# Mutating an antibody Fv against a bacterial mRNA interferase

The target, a bacterial mRNA interferase: MELNRGDIVIVNLYPKKGDEVGKIRPAVIISGNDENSILDTVILLPFSTDLLDDMFPYRLRIEKRDNLKENSDILINQIRTLSKTRIKEKIAKLSNEEYDLVIQALCKNFQ

The starting Fv: VH: QVQLVQSGAEVKKPGASVKVSCKASGYTFPGYFLHWVRQAPGQGLEWMGYILAEYRLVKYNEKFKGKATMTSDTSASTAYMELSSLRSDDTAVYYCARLVDPDEEESYWGQGTTVTVSS VL: DIVMTQSPSTLSASVGDRVTITCKASQSVLTYLAWYQQKPGKAPKLLISDISTLASGVPSRFSGSGSGTEFTLTISSLQPDDFATYFCQQDLFGTVTFGQGTKLEIK

The predicted pose of the binder on its target:
Amino acid sequence: MELNRGDIVIVNLYPKKGDEVGKIRPAVIISGNDENSILDTVILLPFSTDLLDDMFPYRLRIEKRDNLKENSDILINQIRTLSKTRIKEKIAKLSNEEYDLVIQALCKNFQ
Amino acid sequence: QVQLVQSGAEVKKPGASVKVSCKASGYTFPGYFLHWVRQAPGQGLEWMGYILAEYRLVKYNEKFKGKATMTSDTSASTAYMELSSLRSDDTAVYYCARLVDPDEEESYWGQGTTVTVSS
Amino acid sequence: DIVMTQSPSTLSASVGDRVTITCKASQSVLTYLAWYQQKPGKAPKLLISDISTLASGVPSRFSGSGSGTEFTLTISSLQPDDFATYFCQQDLFGTVTFGQGTKLEIK
Repeated sequence: MELNRGDIVIVNLYPKKGDEVGKIRPAVIISGNDENSILDTVILLPFSTDLLDDMFPYRLRIEKRDNLKENSDILINQIRTLSKTRIKEKIAKLSNEEYDLVIQALCKNFQ
Repeated sequence: QVQLVQSGAEVKKPGASVKVSCKASGYTFPGYFLHWVRQAPGQGLEWMGYILAEYRLVKYNEKFKGKATMTSDTSASTAYMELSSLRSDDTAVYYCARLVDPDEEESYWGQGTTVTVSS
Repeated sequence: DIVMTQSPSTLSASVGDRVTITCKASQSVLTYLAWYQQKPGKAPKLLISDISTLASGVPSRFSGSGSGTEFTLTISSLQPDDFATYFCQQDLFGTVTFGQGTKLEIK
């Protein structure tokens, strides 16, 4: 499976006993395509369908599209590094403008 | 404890349809893949697809597109699989299952639902 | 689709024997390989995940090995309870396929 920045994927996030329960959810790949082609891991941000208005830059709202059936918030502050093998399916993709907004929001959280 | 309890056996004529249910308990049903697997008499296991109810995501094995329809009712913690335009070669035991994911050491299977299609 | 081919299709063995069942994938499935045991009239039961990890409650006489495209289930000393059909399963990238099964019979 080829994985590109801005791809929205279904992923099994951290299925460990006693901590976060194995929560399968959509996430967006934010790592660059050079890294994605070379490493066994990707860097991603999970989604939530529990929408909260006016939460930028901690959340970025995106609309449903393709196989992403629900409007979602990208959880900017919940960055994860995961093995590519936890990715089950590509379901949608961000526009270039949306990807740029995600990166802007992410960078703003380090200021 | 995790349990998957399926609806009872069905006998149908060719051309009919059938809807098999799978009621989940002991876990947060919408947050996990629920798979459907069939086994024809004397044959091996054949994956049909999965549903992820929280995100209304369904993936079909290509062989069963147009034959099977997978749905769910999150308020009842129940998954459904409907088979249409039944033929005699649809005779099988149909299982729902929570198959093993990486870092898991368990799978959970329903008891199976026998669907018999005969004239 | 990734095709999983098991061998042998039927295996006859005596209690106490060491038995080996092989599963070949048509392309690499990395580490995403599981083994199931199924007895007549029952749902399958997970034996091994991730090539070699024993599922909860599975006796230590079961072991798994292999990599990439070729995998092996071994029962080190066959017991009467081990007569069943065994299936390998791959789930790389969310698409699941099973091997055709190996029926283990006591003789």

Every structure and every verdict on binding here comes from computation, not measurement. Antibody residues carry a VH or VL label, and unlabelled residues belong to the target. Numbering runs sequentially along each chain and follows no antibody scheme.

The site combines a nonpolar patch on the target's strands with several charged side chains. VH F33 in CDR-H1 and VH L52 and VH L57 in CDR-H2 cover I10, I24 and I91 between them, while VH Y55 lies against R25, P26 and T49. VH Y50 and VH R56 meet the acidic E89 and E70, and in CDR-H3, VH D101 and VH D103 pair with the basic K88 and R86. The light chain reaches T85 and M1.

Each variant is built on the current lead and compared with it, beginning with the starting Fv.

## VH Y55A

The VH Y55A variant is predicted to associate with the target far less readily than the current lead. The tyrosine ring rests against R25, P26 and T49, and with only a methyl group in its place, no reliable complex emerges. This suggests that the interface depends on the broad surface the ring supplies. The mutation is dropped.

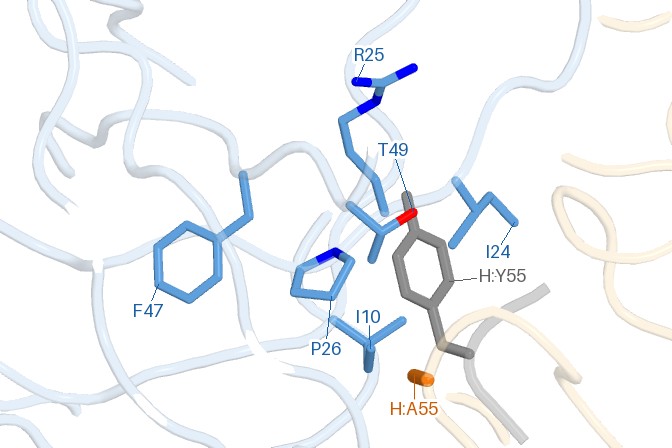
VH Y55A near I24, R25, P26 and T49, with the old side chain in gray, the new one in orange and target residues in blue. In every panel, a dashed line is a polar contact in that particular model; a bond that most other predictions lack is treated as absent in the text.

## VH P102E

The VH P102E change seems to help predicted binding. Proline at this CDR-H3 position only grazes K88, whereas glutamate forms a salt bridge with it and lies against N12 and R86. A further carboxylate plausibly suits this basic stretch of the target, and removing proline may also free the loop to adjust. This variant becomes the current lead.

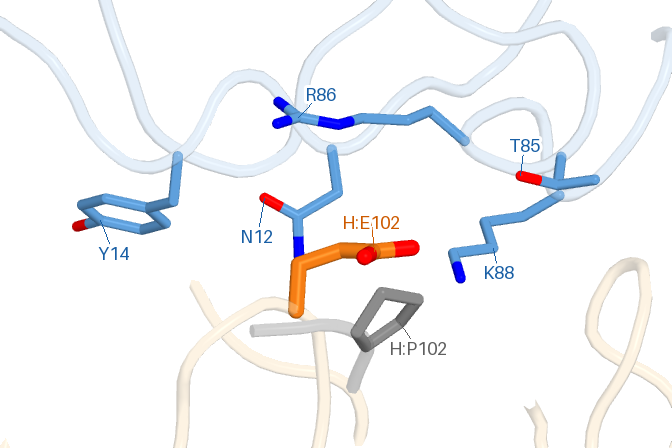
VH P102E with N12, Y14, T85, R86 and K88.

## VL G94W

VL G94W leaves predicted affinity about where it was. In CDR-L3, tryptophan leans on K88, which glycine hardly reaches. Elsewhere, VH D101 settles against N12 and VH D103 against Y14, but VH L52 leaves I10 and VH E102 leaves N12. The gains and losses may simply cancel, and the lead is unchanged.

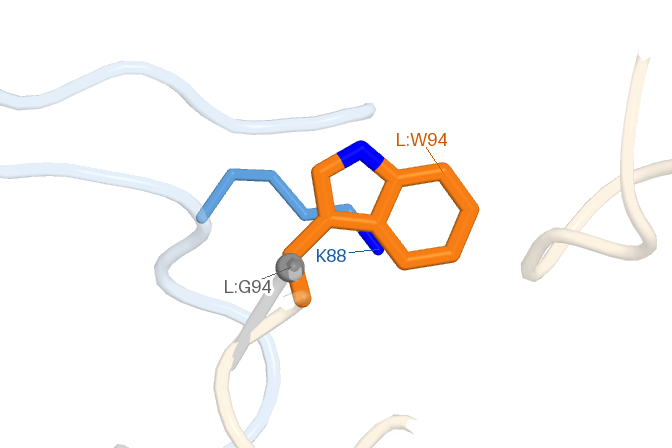
VL G94W beside K88.

## VH F33Y/Y55R

Once VH F33Y/Y55R is made, the Fv is expected to grip the target far more loosely than the current lead does. In the lead, VH F33 touches I10, I24 and K88, and VH Y55 touches R25, P26 and T49. The variant cannot be placed with confidence. Arginine next to R25 may bring charge repulsion, but the added hydroxyl at VH 33 could also contribute. Neither mutation is kept.

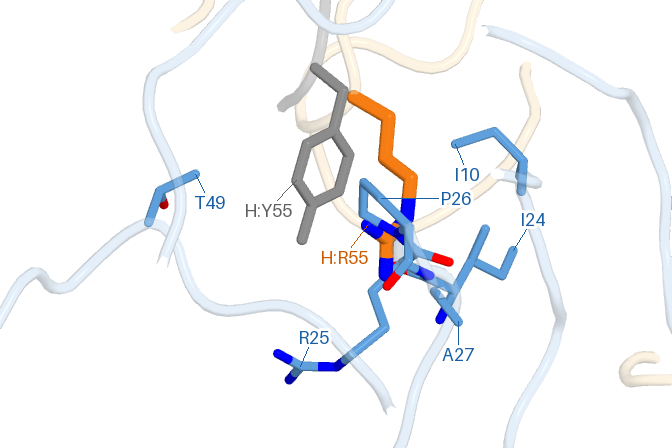
VH Y55R, laid onto the earlier design's pose, with I24, R25, P26 and T49.

## VH L52V/R56Y

In modelled binding, VH L52V/R56Y makes the Fv inferior to the current lead. The shorter valine keeps I24 but no longer reaches I10. Tyrosine at VH 56 still lies against K69 and E70, yet loses arginine's salt bridge to E70 and its hydrogen bond to the K69 backbone. These polar losses are a likely cost, though the mutations are not tested apart. A new contact between VH Y32 and Y14 does not make up the difference, and the lead stays.

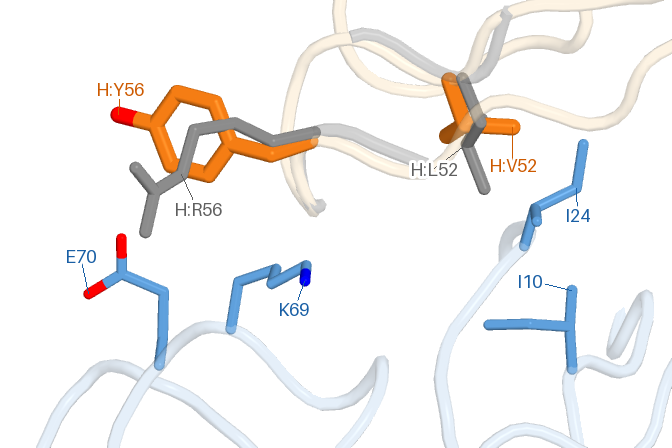
VH L52V/R56Y with I10, I24, K69 and E70.

## VH L57Y

The Fv bearing VH L57Y underperforms the current lead in the prediction. Tyrosine keeps leucine's contacts with I10, E89 and I91, adds N67 and hydrogen-bonds to E89. VH K59 also gains a salt bridge to E89 and VH Y32 meets Y14, while VH Y50 loses its hydrogen bond to E89. That displaced bond may matter, but the contacts do not clearly explain the decline. Leucine is retained.

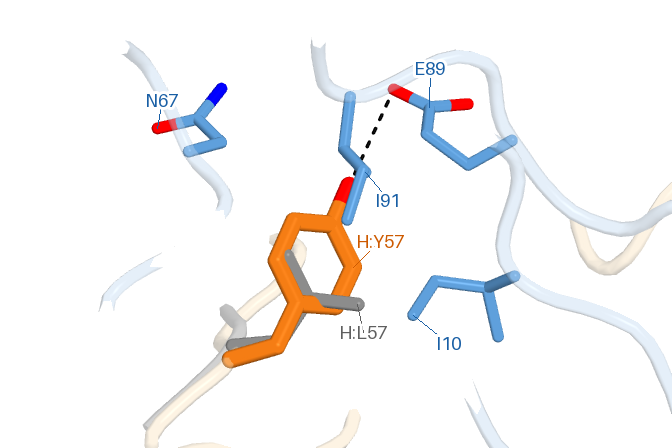
VH L57Y with I10, N67, E89 and I91.

## VH Y55L/R56N

The VH Y55L/R56N variant is computed to associate far less readily than the current lead. It removes both the ring that covers R25, P26 and T49 and the arginine that holds K69 and E70, and no dependable binding mode is found. Leucine probably offers too little flat surface, and asparagine lacks arginine's reach and charge, though their shares of the loss are unknown. Both are discarded.

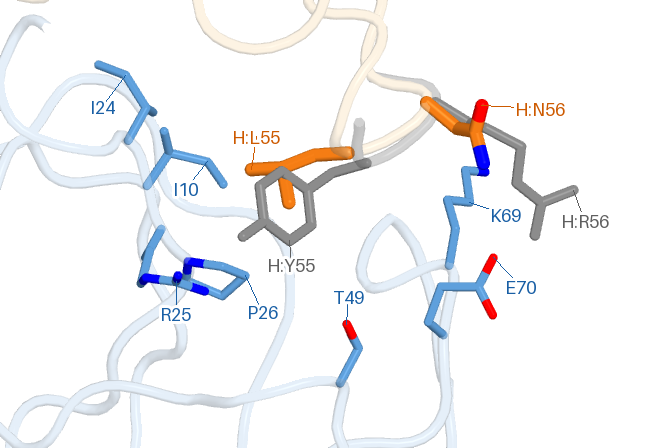
VH Y55L/R56N with R25, P26, T49, K69 and E70.

## VH F33I

The VH F33I change appears to hurt predicted binding. Isoleucine preserves the contacts with I24 and K88 but gives up I10. VH L52 also loses I10 and VH E102 loses its packing against N12, although the same losses accompany VL G94W without net harm. The likelier reading is that a flat ring fills this spot better than a branched aliphatic side chain. Phenylalanine stays.

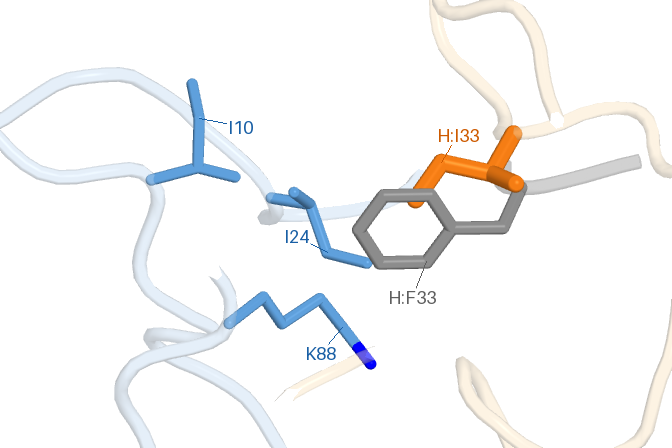
VH F33I with I10, I24 and K88.

## VH E102N/VL T95R

VH E102N/VL T95R brings a loss in predicted affinity. The neutral asparagine only brushes N12, K16 and I24, giving up glutamate's salt bridge to K88 and its contact with R86. Next door, VH D101 loses its bonds to N12 and K88. VL 95 makes no lasting target contact as either residue, so the missing carboxylate is the more likely cause, though the arginine could act indirectly. The lead is unchanged.

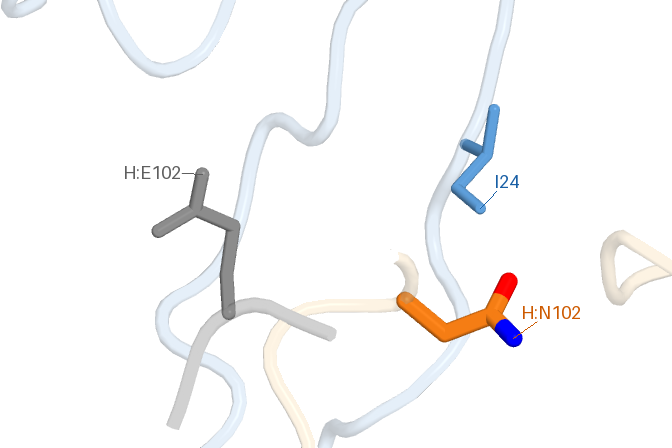
VH E102N near I24, with the old binder laid onto the new pose.

## VH T28E/L52Y

With VH T28E/L52Y in place, the Fv is expected to hold the target more loosely than the current lead does. VH 28, in CDR-H1, has no stable contact before or after. Tyrosine at VH 52 touches I24 but not I10, and VH F33 loses I10 as well. The bulkier ring may disturb this nonpolar cluster, although an effect of the added charge is not excluded. The pair is set aside.

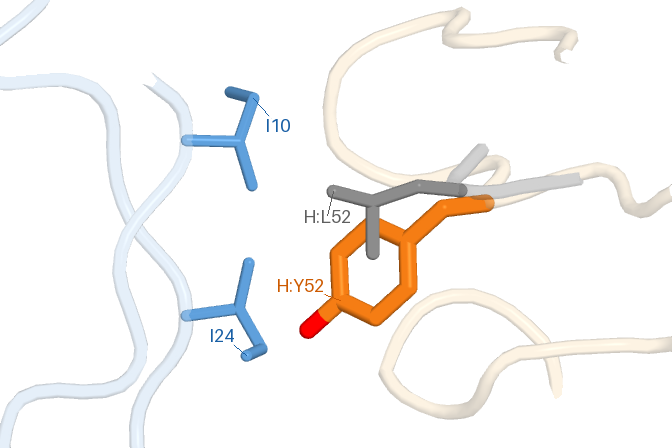
VH L52Y with I10 and I24.

## VH Y55W

In predicted binding, VH Y55W makes the Fv superior to the current lead. Tryptophan keeps R25, P26 and T49 and extends to F47, S48, L68 and E70. Elsewhere, VH E102 gains a salt bridge to R86, while VH L52 loses I10. Taken with the alanine result, this suggests that the surface around P26 rewards a large aromatic side chain. The variant becomes the current lead, carrying VH Y55W/P102E.

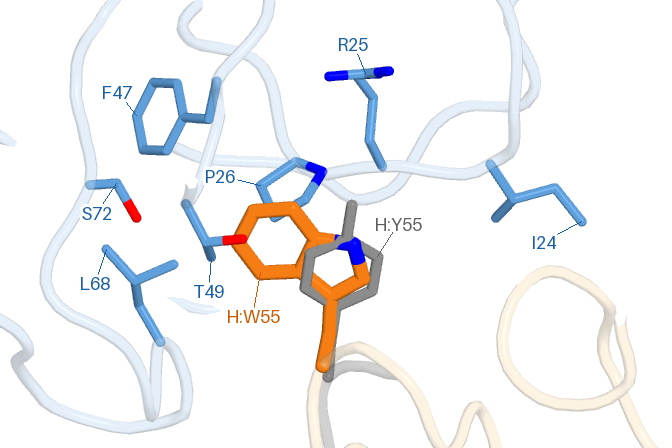
VH Y55W with R25, P26, F47, T49 and L68.

## VH F33E/R56W

The Fv bearing VH F33E/R56W falls far short of the current lead in the computation, and its placement on the target is uncertain. Glutamate puts a charge where phenylalanine meets I10 and I24, which is probably costly even with K88 nearby. Tryptophan at VH 56 cannot reproduce the salt bridge to E70. Either or both could be responsible, and neither is carried forward.

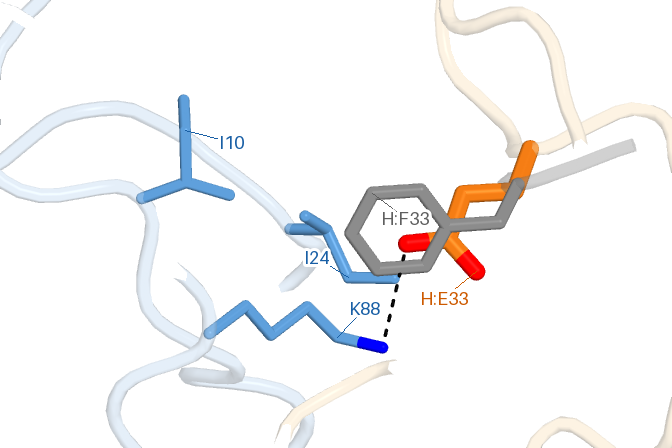
VH F33E with I10, I24 and K88.

## VH Y32F/VL Y32T

The VH Y32F/VL Y32T variant is predicted to associate more readily than the current lead. In CDR-H1, a tyrosine that only skims I24 becomes a phenylalanine resting on Y14. In CDR-L1, threonine stays against T85 but drops tyrosine's hydrogen bond, and VH E102 now bonds to T85. VH W55 trades F47, S48 and L68 for a hydrogen bond to the I24 backbone, and VH L57 reaches N67. The benefit may lie in this wider resettling and cannot be assigned to either mutation. Both enter the current lead.

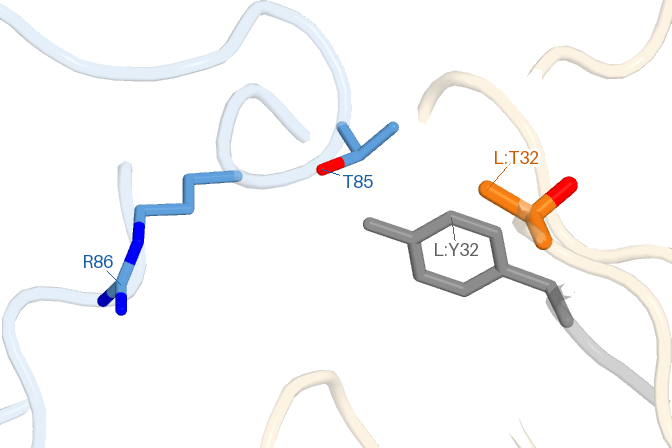
VL Y32T with T85 and R86.

## VH D101T/VL T32Y

VH D101T/VL T32Y gives a large loss in predicted affinity. Aspartate at VH 101 hydrogen-bonds to N12 and pairs with K88, whereas threonine makes no persistent contact. The restored VL Y32 regains its bond to T85, and VH W55 returns to F47, S48 and L68. However, VH F32 leaves Y14, VH W55 loses its bond to I24, and VH R56 loses a backbone hydrogen bond to K69. Disengaging VH 101 probably adds to the cost of this shift, but the effects are not separated. The lead stands.

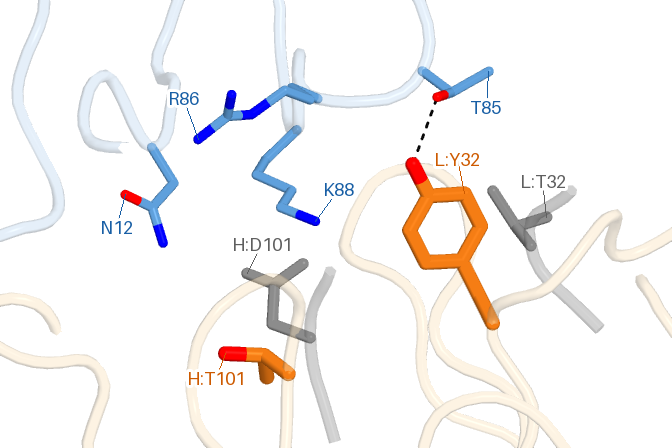
VH D101T/VL T32Y with N12, T85, R86 and K88.

## VH E102D/VL G94N

After VH E102D/VL G94N, the Fv is expected to grip the target more tightly than the current lead does. In the lead, VH E102 bonds to T85 and touches R86. The shorter aspartate keeps R86, lets go of T85, hydrogen-bonds to N12 and forms a salt bridge with K88, so the same charge seems better placed. VL N94 also lies against K88, where glycine makes only glancing contact. Either mutation may supply the gain, and the pair joins the current lead.

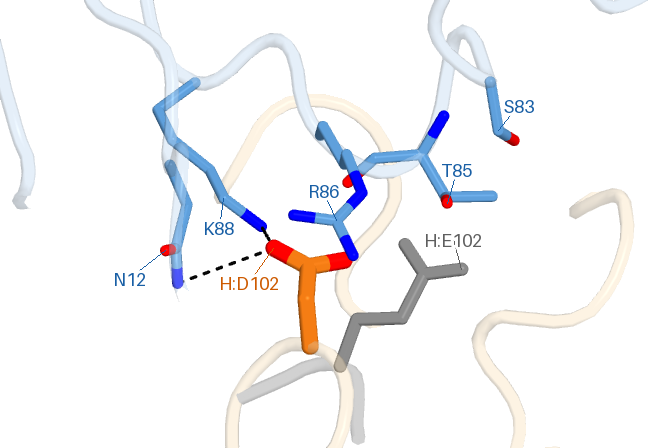
VH E102D with N12, T85, R86 and K88.

## VH D101M

In modelled binding, VH D101M leaves the Fv roughly on par with the current lead. Methionine replaces the polar bonds to N12 and K88 with close packing against N12, I24 and K88. Meanwhile VH L52 loses I24, and VH D102 loses its packing against N12 and R86. A charge at VH 101 thus seems dispensable here, perhaps because methionine stays engaged with the target, as threonine does not. The lead keeps aspartate.

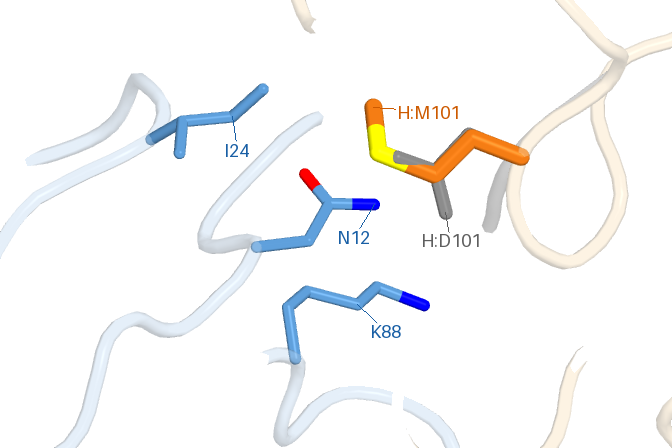
VH D101M with N12, I24 and K88.

## VH W55Y/VL F93N

The Fv bearing VH W55Y/VL F93N is predicted to underperform the current lead. Tyrosine keeps R25, P26 and the hydrogen bond to the I24 backbone but loses T49. In CDR-L3, asparagine retains only M1, whereas phenylalanine also covers L3 and I87. Both mutations reduce nonpolar contact. The earlier advantage of tryptophan suggests that the reversion contributes, while the share of VL F93N is unknown. Neither is kept.

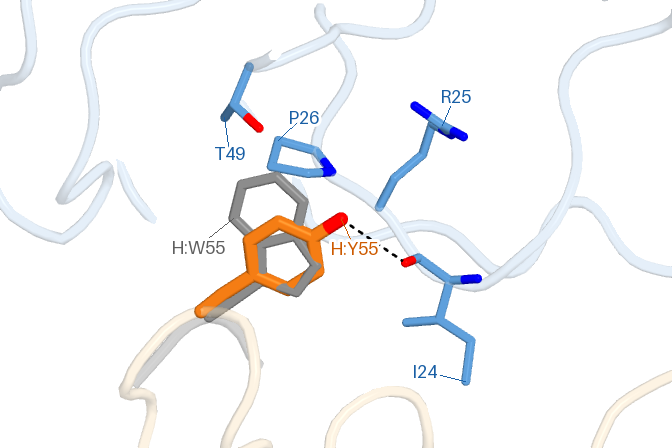
VH W55Y with I24, R25, P26 and T49.

## VH Y50I/W55R

The VH Y50I/W55R variant is computed to associate far less readily than the current lead, and it yields no trustworthy bound structure. Isoleucine has no hydroxyl to bond with E89, and arginine replaces the indole on R25, P26 and T49 with a flexible, positively charged chain. The result fits the other variants that lack an aromatic ring at VH 55, though VH Y50I may add to it. The lead is unchanged.

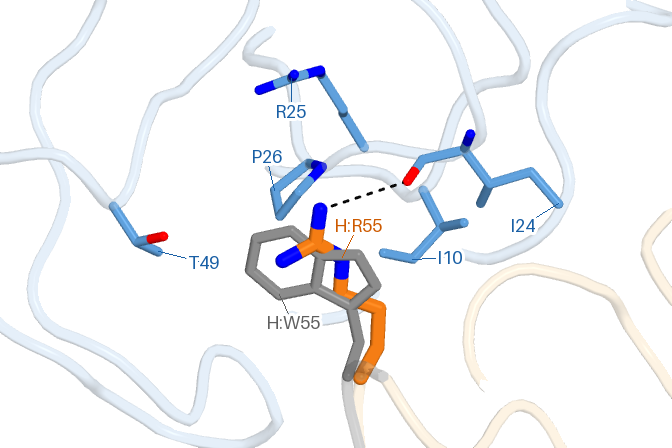
VH W55R with I10, I24, R25, P26 and T49.

## The best design

The best design of the series carries VH Y32F/Y55W/P102D and VL Y32T/G94N. It is predicted to bind far better than the starting Fv, and its interface is modelled with confidence.

Its sequence: VH: QVQLVQSGAEVKKPGASVKVSCKASGYTFPGFFLHWVRQAPGQGLEWMGYILAEWRLVKYNEKFKGKATMTSDTSASTAYMELSSLRSDDTAVYYCARLVDDDEEESYWGQGTTVTVSS VL: DIVMTQSPSTLSASVGDRVTITCKASQSVLTTLAWYQQKPGKAPKLLISDISTLASGVPSRFSGSGSGTEFTLTISSLQPDDFATYFCQQDLFNTVTFGQGTKLEIK

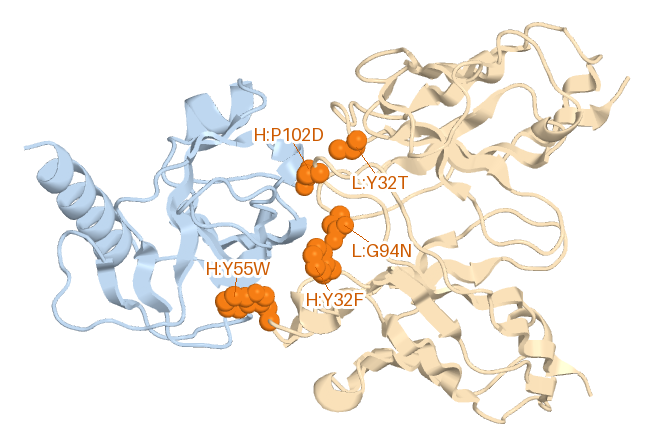
The whole final complex, with the target in pale blue, the Fv in pale orange and the side chains that differ from the start as orange spheres.

## What this target wants from a binder

Most clearly, the predictions favor a large aromatic side chain at VH 55, lying across R25, P26 and T49, with tryptophan ahead of tyrosine. Over I10, I24 and I91, they favor phenylalanine at VH 33 and leucine at VH 57, and probably leucine at VH 52. VH R56 and VH Y50 supply polar partners for E70 and E89, although they are tested only alongside other mutations.

Around N12, R86 and K88, the predictions favor an acidic CDR-H3, particularly a carboxylate at VH 102. VH 101 accepts either aspartate or methionine, both of which stay in contact, while VH D103 pairs with R86 and is never varied. VH F32 with VL T32 is favored as a pair, as is VH D102 with VL N94, and VL F93 offers nonpolar cover for M1, L3 and I87.

The predictions disfavor variants that remove the ring at VH 55, replace VH F33 or VH R56, resize the CDR-H2 leucines, neutralize VH 102 or leave VH 101 without a partner. They also give no general reward for bulk: tryptophan at VL 94 and tyrosine at VH 57 both add contacts without improving predicted binding.